Researcher: The target is the iron-only hydrogenase system regulator from bacteria.

Target sequence: MNRRIGVIGIVIEEPRLVSEKVNAIISQHGDIVLGRMGIPRPEYQVGVVSLIIEGTTDEIGSLTGRLGNIPGVTVKSALTTKTLQKEQDHD

Starting binder sequence: DDATIEVERVNDPAEVLERIIEFAEANGLSPEAIDLIVEFFRILAEAAGGATEATIIAERDSRGNPRRLRVEFPDEEDGSVYFLELIARNRQ

Predicted structure:
């Protein structure tokens, strides 16, 4: 199974209105989300969330596609250009 | 449902980072994933104004296995928080 690691940046306009849906979608993809980081910017009435992810291209695409379909949510990803392999030559 | 939650204040960033790395290693994350998590912690700490005191929230399942680790630096102006949250995967 070829996995990619990276980050997804999420900007949420009017987070009081859409945060429940955003959080639900993230929870449904919990198997690829290693962590998330939030930095408050209340002066602009936006929420900024970063996700640290590791998953297949299909899993990552499902997450970003579903988030990006929400009005007022902007999603950008930065992924490795290589597929990560979990093999190690250790003895 | 039977998860336990422990809350701890830690005023040493190196200790907070050690807790983050221990959680990530226990969850079997790759070295590349751990490096990325470390960079997120550094960004978070700088965004929080170089704060050295963090709240660590550790959640375990009913068997005592780590399930979630959350690190918060509170923003006193409106009660919102700078946070990094790690989530255990495939803990079955």
């Amino acid at each position: 199974m070829n996995r990619r690691i990276g980050v997804i940046g999420i900007v949420i306009e009017e987070p009081r209105l859409v945060s429940e849906k955003v959080n639900a979608i993230i929870s449904q993809h919990g198997d690829i989300v290693l962590g998330r980081m939030g930095i408050p910017r209340p002066e602009y009435q936006v929420g900024v969330v970063s996700l640290i992810i590791e998953g297949t291209t299909d899993e990552i695409g499902s997450l970003t596609g579903r988030l990006g379909n929400i009005p007022g949510v902007t999603v950008k990803s930065a992924l490795t250009t290589k597929t990560l392999q979990k093999e190690q030559d250790h003895d | 449902d039977d998860a336990t939650i422990e809350v701890e204040r830690v005023n040493d960033p190196a200790e907070v980072l050690e807790r983050i790395i221990e959680f990530a290693e226990a969850n079997g994350l790759s070295p590349e994933a751990i490096d990325l998590i470390v960079e997120f912690f550094r960004i978070l700490a700088e965004a929080a104004g170089g704060a050295t005191e963090a709240t660590i929230i550790a959640e375990r399942d009913s068997r005592g296995n780590p399930r979630r680790l959350r690190v918060e630096f509170p923003d006193e102006e409106d009660g919102s928080v700078y946070f990094l949250e790690l989530i255990a995967r495939n803990r079955q």

Modeller: All the structures and binding effects here are computed estimates, not measurements.

Researcher: Say we engineer Asp78 to Thr and Phe83 to Tyr into the binder. Predicted gain, loss, or no real change in binding?

Modeller: A predicted gain. The starting design has no reliable placement on the target, but this mutant does. Its loop residue Thr78 rests against target Pro42. Tyr83, in its fourth strand, lies along target Arg36, Met37 and Gly38, with a backbone hydrogen bond to Gly38 that suggests strand pairing. Either replacement could be responsible, and both enter the template, our best design so far.

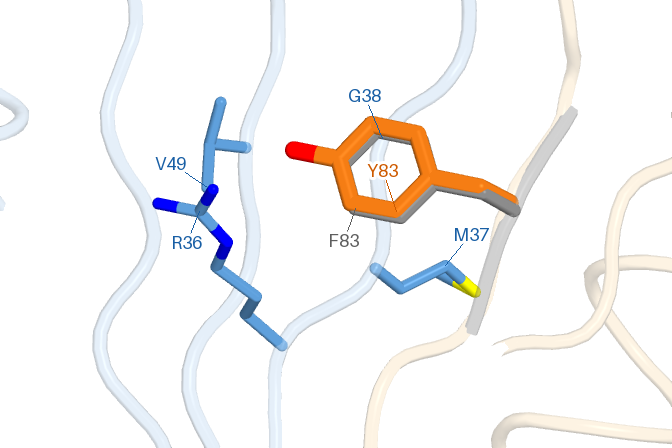
Phe83 to Tyr near target Arg36, Met37 and Gly38, with the old side chain gray, the new one orange and target residues blue. In every panel, a dashed line is a polar contact in that particular model; the text goes by what most predictions agree on, which may be fewer bonds.

Researcher: What's the modelled binding verdict on Leu36 to Phe with Leu44 to Gly?

Modeller: Unfavorable: weaker predicted binding. Both sit in the binder's second helix, where Leu36 covers target Ile5, Gly6, Val7 and Ile52, and Leu44 meets target Met37. The mutant's placement becomes uncertain. Phenylalanine may crowd its patch, or glycine may loosen the helix and uncover the methionine.

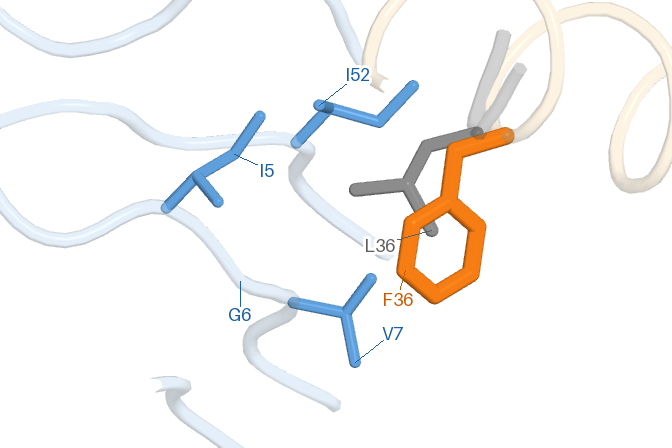
Leu36 to Phe, laid onto the template's pose, beside target Ile5, Gly6, Val7 and Ile52.

Researcher: Could you estimate whether Leu86 to Tyr strengthens, weakens or preserves binding?

Modeller: Weakens, by this estimate. Leu86, in the binder's fourth strand, only grazes target Leu34 and Gly35, yet with tyrosine the complex has no dependable arrangement. So light a contact hardly explains the loss, though the larger ring may fit poorly.

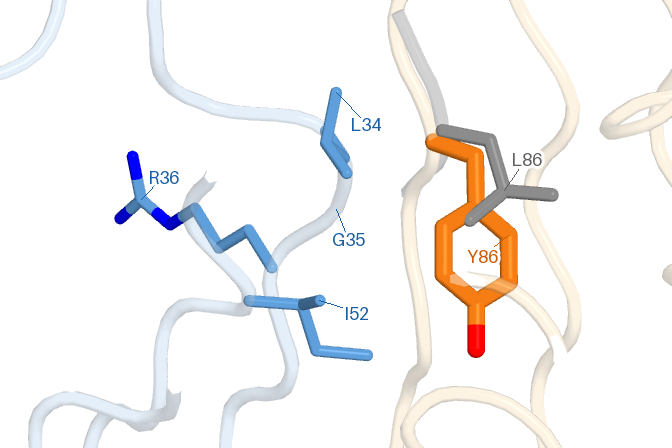
Leu86 to Tyr near target Leu34, Gly35, Arg36 and Ile52.

Researcher: Claim: the Val10 to Ile mutant is predicted to bind better than the template. Agree or disagree?

Modeller: Disagree; it's computed to be about equal. Neither side chain at this spot in the binder's first strand keeps in touch with the target. Elsewhere, binder Ala47 loses contact with target Ile39, at no evident cost. The template keeps valine.

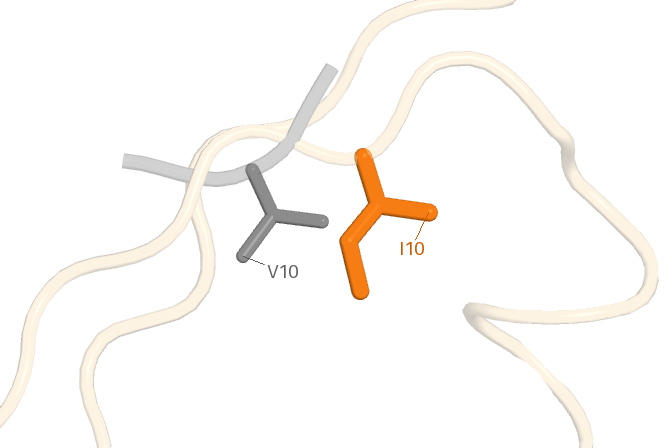
Val10 to Ile, with no target residue near enough to draw.

Researcher: Say we put Leu29 to Phe into the binder. Gain, loss, or no real change?

Modeller: No real change is predicted. Both versions of this loop residue lean on target Leu34, so the ring seems to offer nothing beyond leucine's hydrophobic contact. Binder Ala47 again parts from target Ile39, and the template stays.

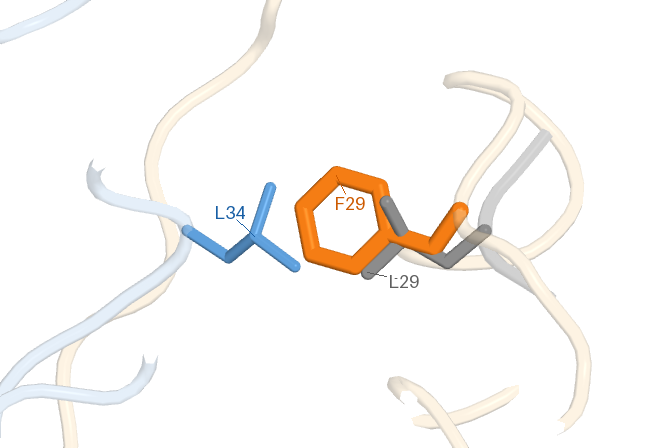
Leu29 to Phe beside target Leu34.

Researcher: What's the binding verdict on Phe40 to His?

Modeller: Favorable: much stronger predicted binding. From the binder's second helix, Phe40 presses on target Val7, Met37, Ser50, Leu51 and Ile52. Histidine keeps the contacts with Val7, Met37 and Ile52, gives up Leu51, and hydrogen bonds to Ser50. A smaller ring with polar nitrogens probably suits this site because it can pair with a hydroxyl amid hydrophobic neighbors, which phenylalanine can only cover. His40 joins the template.

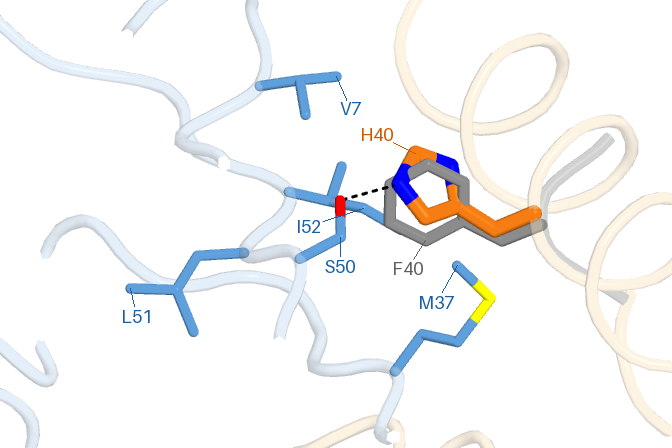
Phe40 to His among target Val7, Met37, Ser50, Leu51 and Ile52.

Researcher: What's your best estimate for Leu29 to Ile: does it strengthen, weaken or preserve binding?

Modeller: Preserves it, by this estimate. Isoleucine only brushes target Leu34, where leucine sits snugly, while binder Ala33 picks up contact with target Ile5. This loop position seems tolerant of hydrophobic shape, and the template keeps leucine.

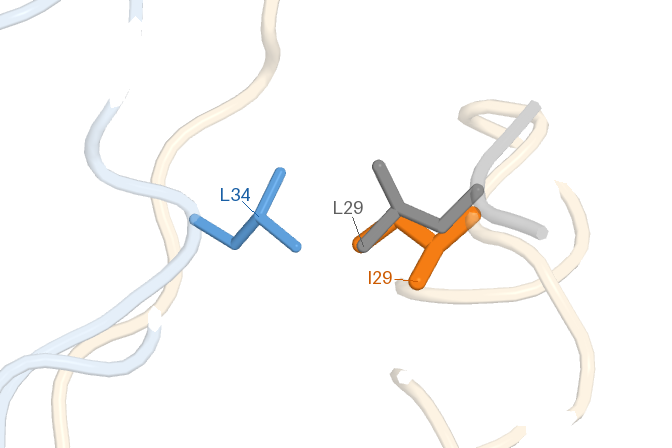
Leu29 to Ile beside target Leu34.

Researcher: Claim: Leu44 to Glu with Tyr82 to Phe makes a better binder than the template. Agree or disagree?

Modeller: Disagree; it's predicted to bind far worse, with no trustworthy placement. In the template, Leu44 touches target Met37, and Tyr82, in the fourth strand, lies against target Ile39 and Pro40. Putting a charge against methionine looks costlier than removing a hydroxyl, but this pair doesn't separate the effects.

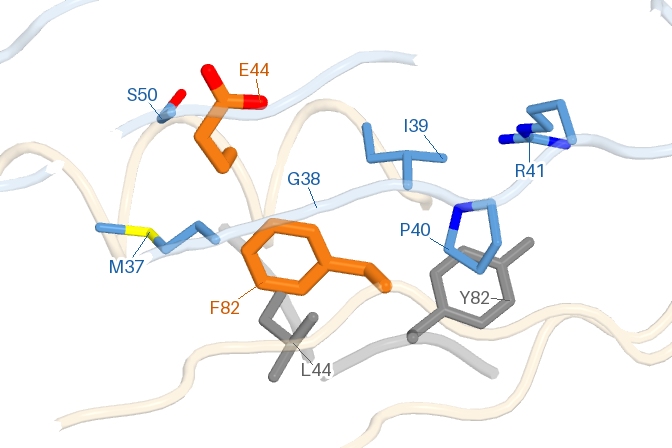
Tyr82 to Phe and Leu44 to Glu around target Met37, Ile39 and Pro40.

Researcher: Say we combine Leu86 to Tyr with Arg89 to Pro. Gain, loss, or no real change?

Modeller: A large predicted loss. Tyr86 skims target Leu34 and Gly35, as leucine does, and also Ile52. Arg89, in the loop after the binder's fourth strand, rests on target Leu34 and forms a salt bridge with target Glu54, despite the like charge of target Arg3 nearby. Proline keeps none of this, though binder His40 gains packing against target Ser50. Losing the bridge may hurt, but Tyr86 is also unfavorable alone in the earlier template.

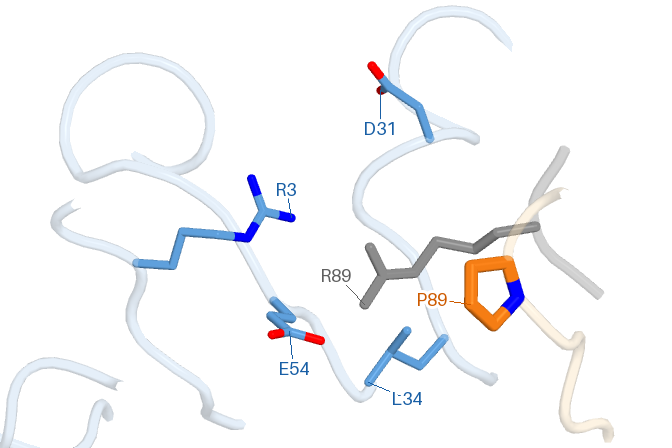
Arg89 to Pro near target Arg3, Asp31, Leu34 and Glu54.

Researcher: What's the verdict on Tyr82 to Arg together with Leu84 to Arg?

Modeller: Unfavorable: much weaker predicted binding, and the model can't settle on a placement. These residues of the binder's fourth strand cover hydrophobic surface, Tyr82 at target Ile39 and Pro40, and Leu84 at target Met37. Charged side chains are probably hard to bury there, though either could account for the loss.

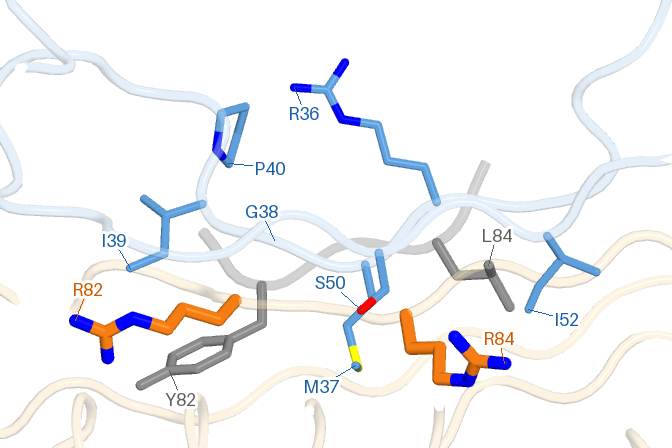
Tyr82 to Arg and Leu84 to Arg near target Arg36, Met37, Ile39 and Pro40.

Researcher: Would you estimate that Ala33 to Val with Glu85 to Pro strengthens, weakens or preserves binding?

Modeller: Weakens it greatly, by this estimate, leaving the binder's position in doubt. Ala33, in the second helix, lightly touches target Ile5 and Leu34. Glu85 hydrogen bonds backbone to backbone with target Arg36. Proline lacks an amide hydrogen and distorts strands, so it is the likelier cause, although valine's extra bulk may contribute.

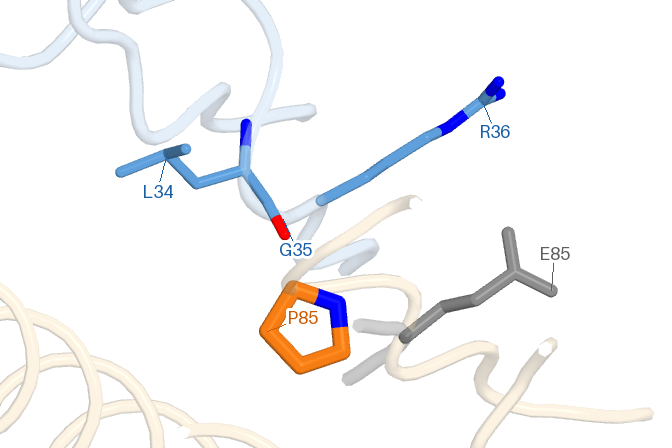
Glu85 to Pro, laid onto the template's pose, beside target Leu34, Gly35 and Arg36.

Researcher: Claim: the Leu44 to Ala mutant binds better than the template. Agree or disagree?

Modeller: Disagree; its computed binding is far worse. Alanine still touches target Met37, and binder Glu32 even gains a salt bridge with target Lys82, so the contacts alone don't explain it. I infer that leucine's bulk matters, either to bury the methionine or to support the binder's helix. That also fits the losses in the mutants carrying glycine or glutamate here.

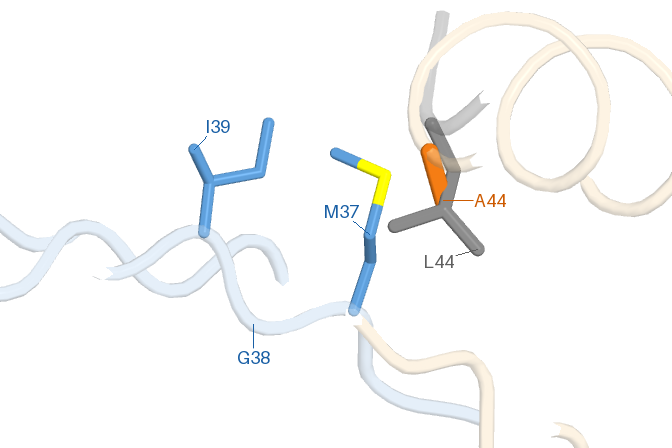
Leu44 to Ala near target Met37, Gly38 and Ile39.

Researcher: Say we engineer in Leu84 to Ala. Gain, loss, or no real change?

Modeller: A large predicted loss. Leucine sits firmly against target Met37, whereas alanine just grazes it and target Arg36. Binder Ile43 also loses hold of that methionine, and a new hydrogen bond from binder Arg89 to the backbone of target Asp31 doesn't compensate. Target Met37 seems to need a cluster of sizable hydrophobic side chains around it.

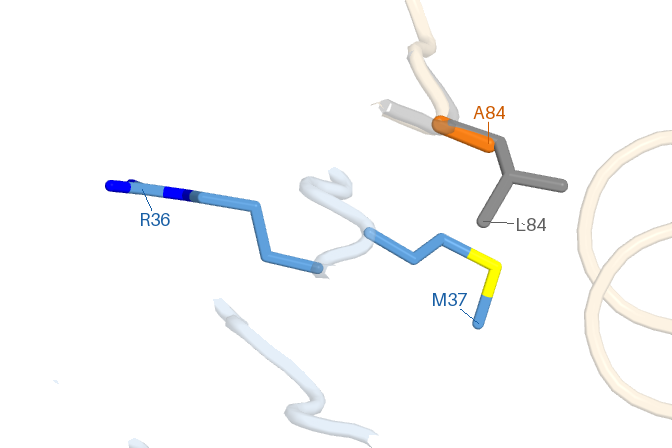
Leu84 to Ala beside target Arg36 and Met37.

Researcher: What's the binding verdict on Ser80 to Gly with Arg89 to Lys?

Modeller: Unfavorable: weaker predicted binding. Ser80, in the binder's fourth strand, touches target Pro40, and glycine loses that contact. Lys89 stays on target Leu34 and is clear of target Arg3, but lacks the bridge to target Glu54, so positive charge alone doesn't secure it. Binder Ala47 also leaves target Ile39. I can't assign the loss to one replacement.

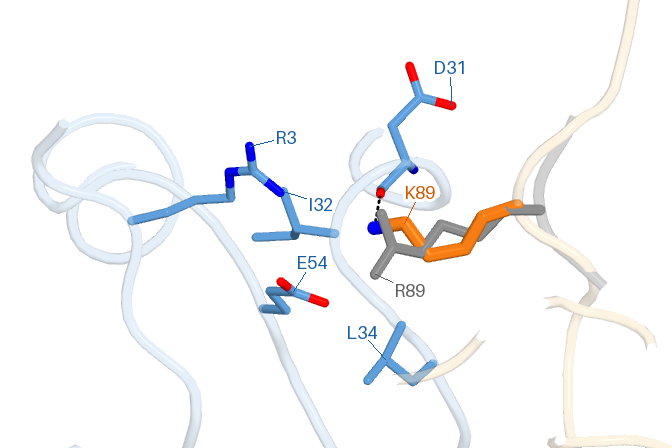
Arg89 to Lys near target Arg3, Asp31, Leu34 and Glu54.

Researcher: Could you estimate whether Leu36 to Ser with Val81 to Met strengthens, weakens or preserves binding?

Modeller: Weakens it sharply, by this estimate. Leu36 covers target Gly6, Val7 and Ile52, while small, polar serine scarcely reaches Val7 and Ile52. Met81, in the fourth strand, skims target Gly38 and Pro40 just as valine does. Binder Arg89 gains a hydrogen bond to the backbone of target Glu54. The exposed hydrophobic patch is the more plausible cause, though serine isn't tested alone.

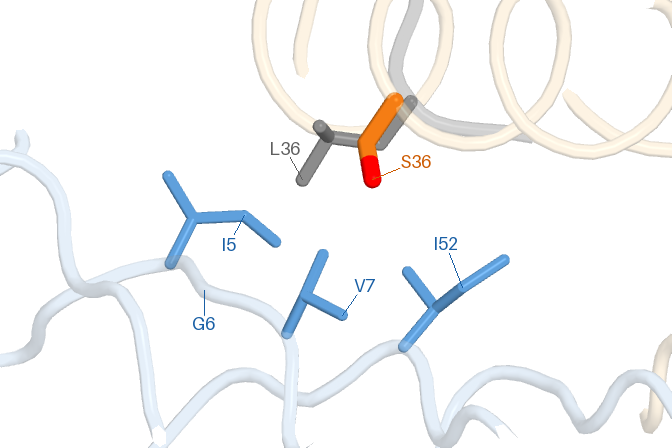
Leu36 to Ser facing target Ile5, Gly6, Val7 and Ile52.

Researcher: Claim: Ala47 to Lys improves on the template. Agree or disagree?

Modeller: Disagree; it's expected to bind worse. Ala47, in the binder's second helix, touches target Ile39. Lysine gives that up and brings a positive charge close to target Arg41. Since other mutants shed the Ile39 contact harmlessly, repulsion is the likelier explanation.

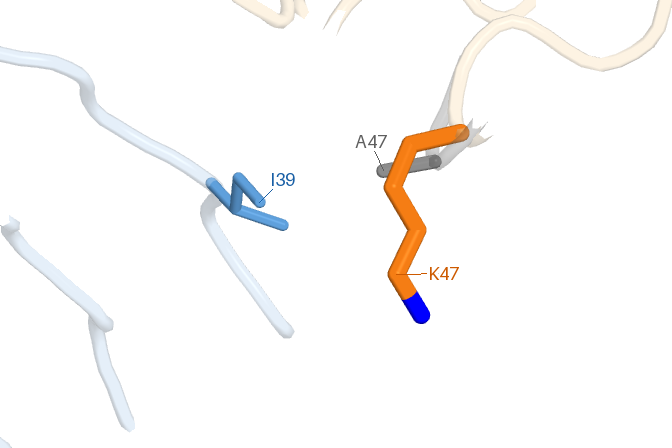
Ala47 to Lys beside target Ile39.

Researcher: Say we make Leu44 to Ile and Arg89 to Tyr. Gain, loss, or no real change?

Modeller: A predicted loss. Ile44 keeps leucine's contact with target Met37, although branching near the backbone suits a helix less well. Tyr89 lies against target Asp31, giving up arginine's contacts with target Leu34 and Glu54, and binder Ala47 leaves target Ile39. Every mutant replacing Arg89 loses the salt bridge and fares worse, but each also carries another replacement.

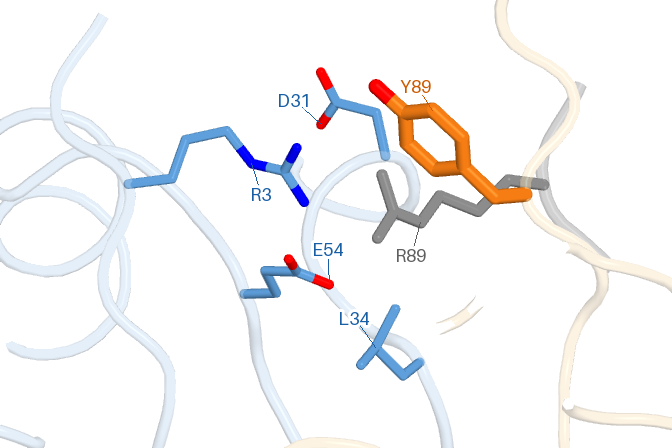
Arg89 to Tyr near target Arg3, Asp31, Leu34 and Glu54.

Researcher: What's the verdict on Gly28 to Asn with Ile87 to Tyr?

Modeller: Favorable: stronger predicted binding. Binder loop position 28 makes no lasting target contact with either residue. In the fourth strand, Tyr87 retains isoleucine's backbone hydrogen bond to target Leu34 and adds packing against target Val33 and Gly35. A flat ring can lie well over glycine, which may explain the gain, though Asn28 could help indirectly. Both enter the template.

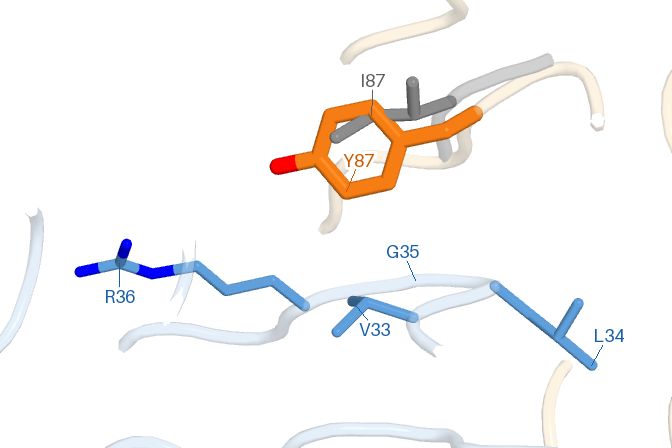
Ile87 to Tyr along target Val33, Leu34, Gly35 and Arg36.

Researcher: What's your best estimate for Tyr82 to Leu: does it strengthen, weaken or preserve binding?

Modeller: Strengthens, by this estimate. Tyrosine touches target Ile39 and Pro40, whereas leucine keeps only Ile39, so added contact isn't the explanation. A compact aliphatic side chain may simply fit better here. The losing mutants with phenylalanine or arginine are consistent with that, though both carry other replacements. Leu82 joins the template.

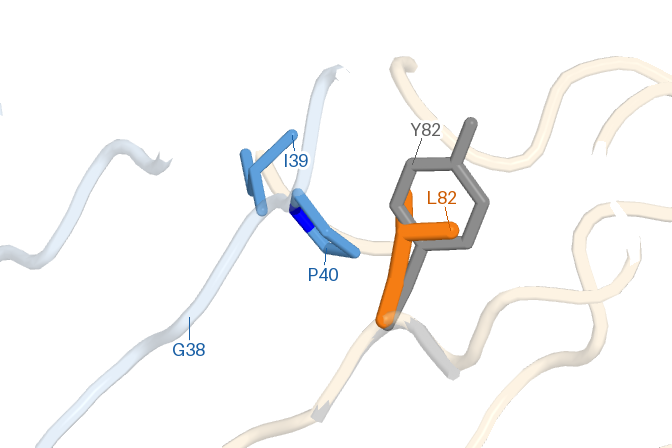
Tyr82 to Leu beside target Gly38, Ile39 and Pro40.

Researcher: Which design comes out best overall?

Modeller: This latest template, carrying Asn28, His40, Thr78, Leu82, Tyr83 and Tyr87. It has a confidently modelled interface and is predicted to bind far better than the start.

Final binder sequence: DDATIEVERVNDPAEVLERIIEFAEANNLSPEAIDLIVEHFRILAEAAGGATEATIIAERDSRGNPRRLRVEFPDEETGSVLYLELYARNRQ

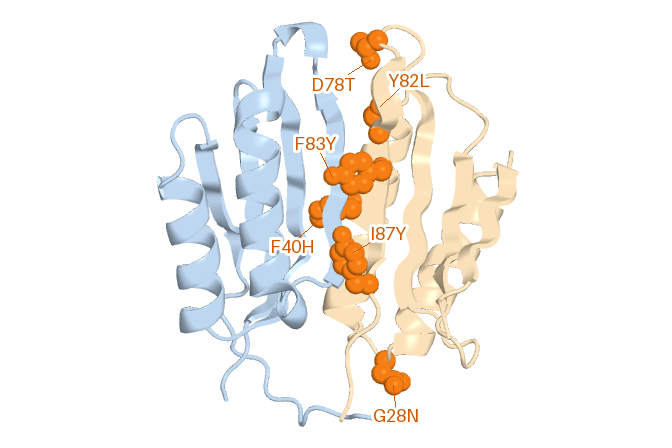
The final complex, with the target pale blue, the binder pale orange and side chains that differ from the start as orange spheres.

Researcher: What does this target want from a binder?

Modeller: The predictions favor a strand paired with its own and a helix covering the hydrophobic face alongside. Binder Tyr83, Glu85 and Tyr87 make backbone hydrogen bonds to target Gly38, Arg36 and Leu34, respectively. The tyrosines add packing, and Tyr83 also hydrogen bonds to target Arg36.

Around target Met37, the predictions favor full-sized hydrophobic residues: binder Leu44 and Leu84, joined by Ile43. Binder Leu36 covers target Val7 and Ile52, and Leu82 suits target Ile39. Among these contacts, binder His40 supplies a polar partner for target Ser50. At the edges, binder Thr78 and Ser80 meet target Pro42 and Pro40, and Arg89 seems worth keeping for target Glu54.

The predictions argue against shrinking the binder's interface leucines, putting charges on the hydrophobic face, placing proline in the pairing strand, or using tyrosine at binder position 86. They also disfavor a positive charge at binder position 47, near target Arg41.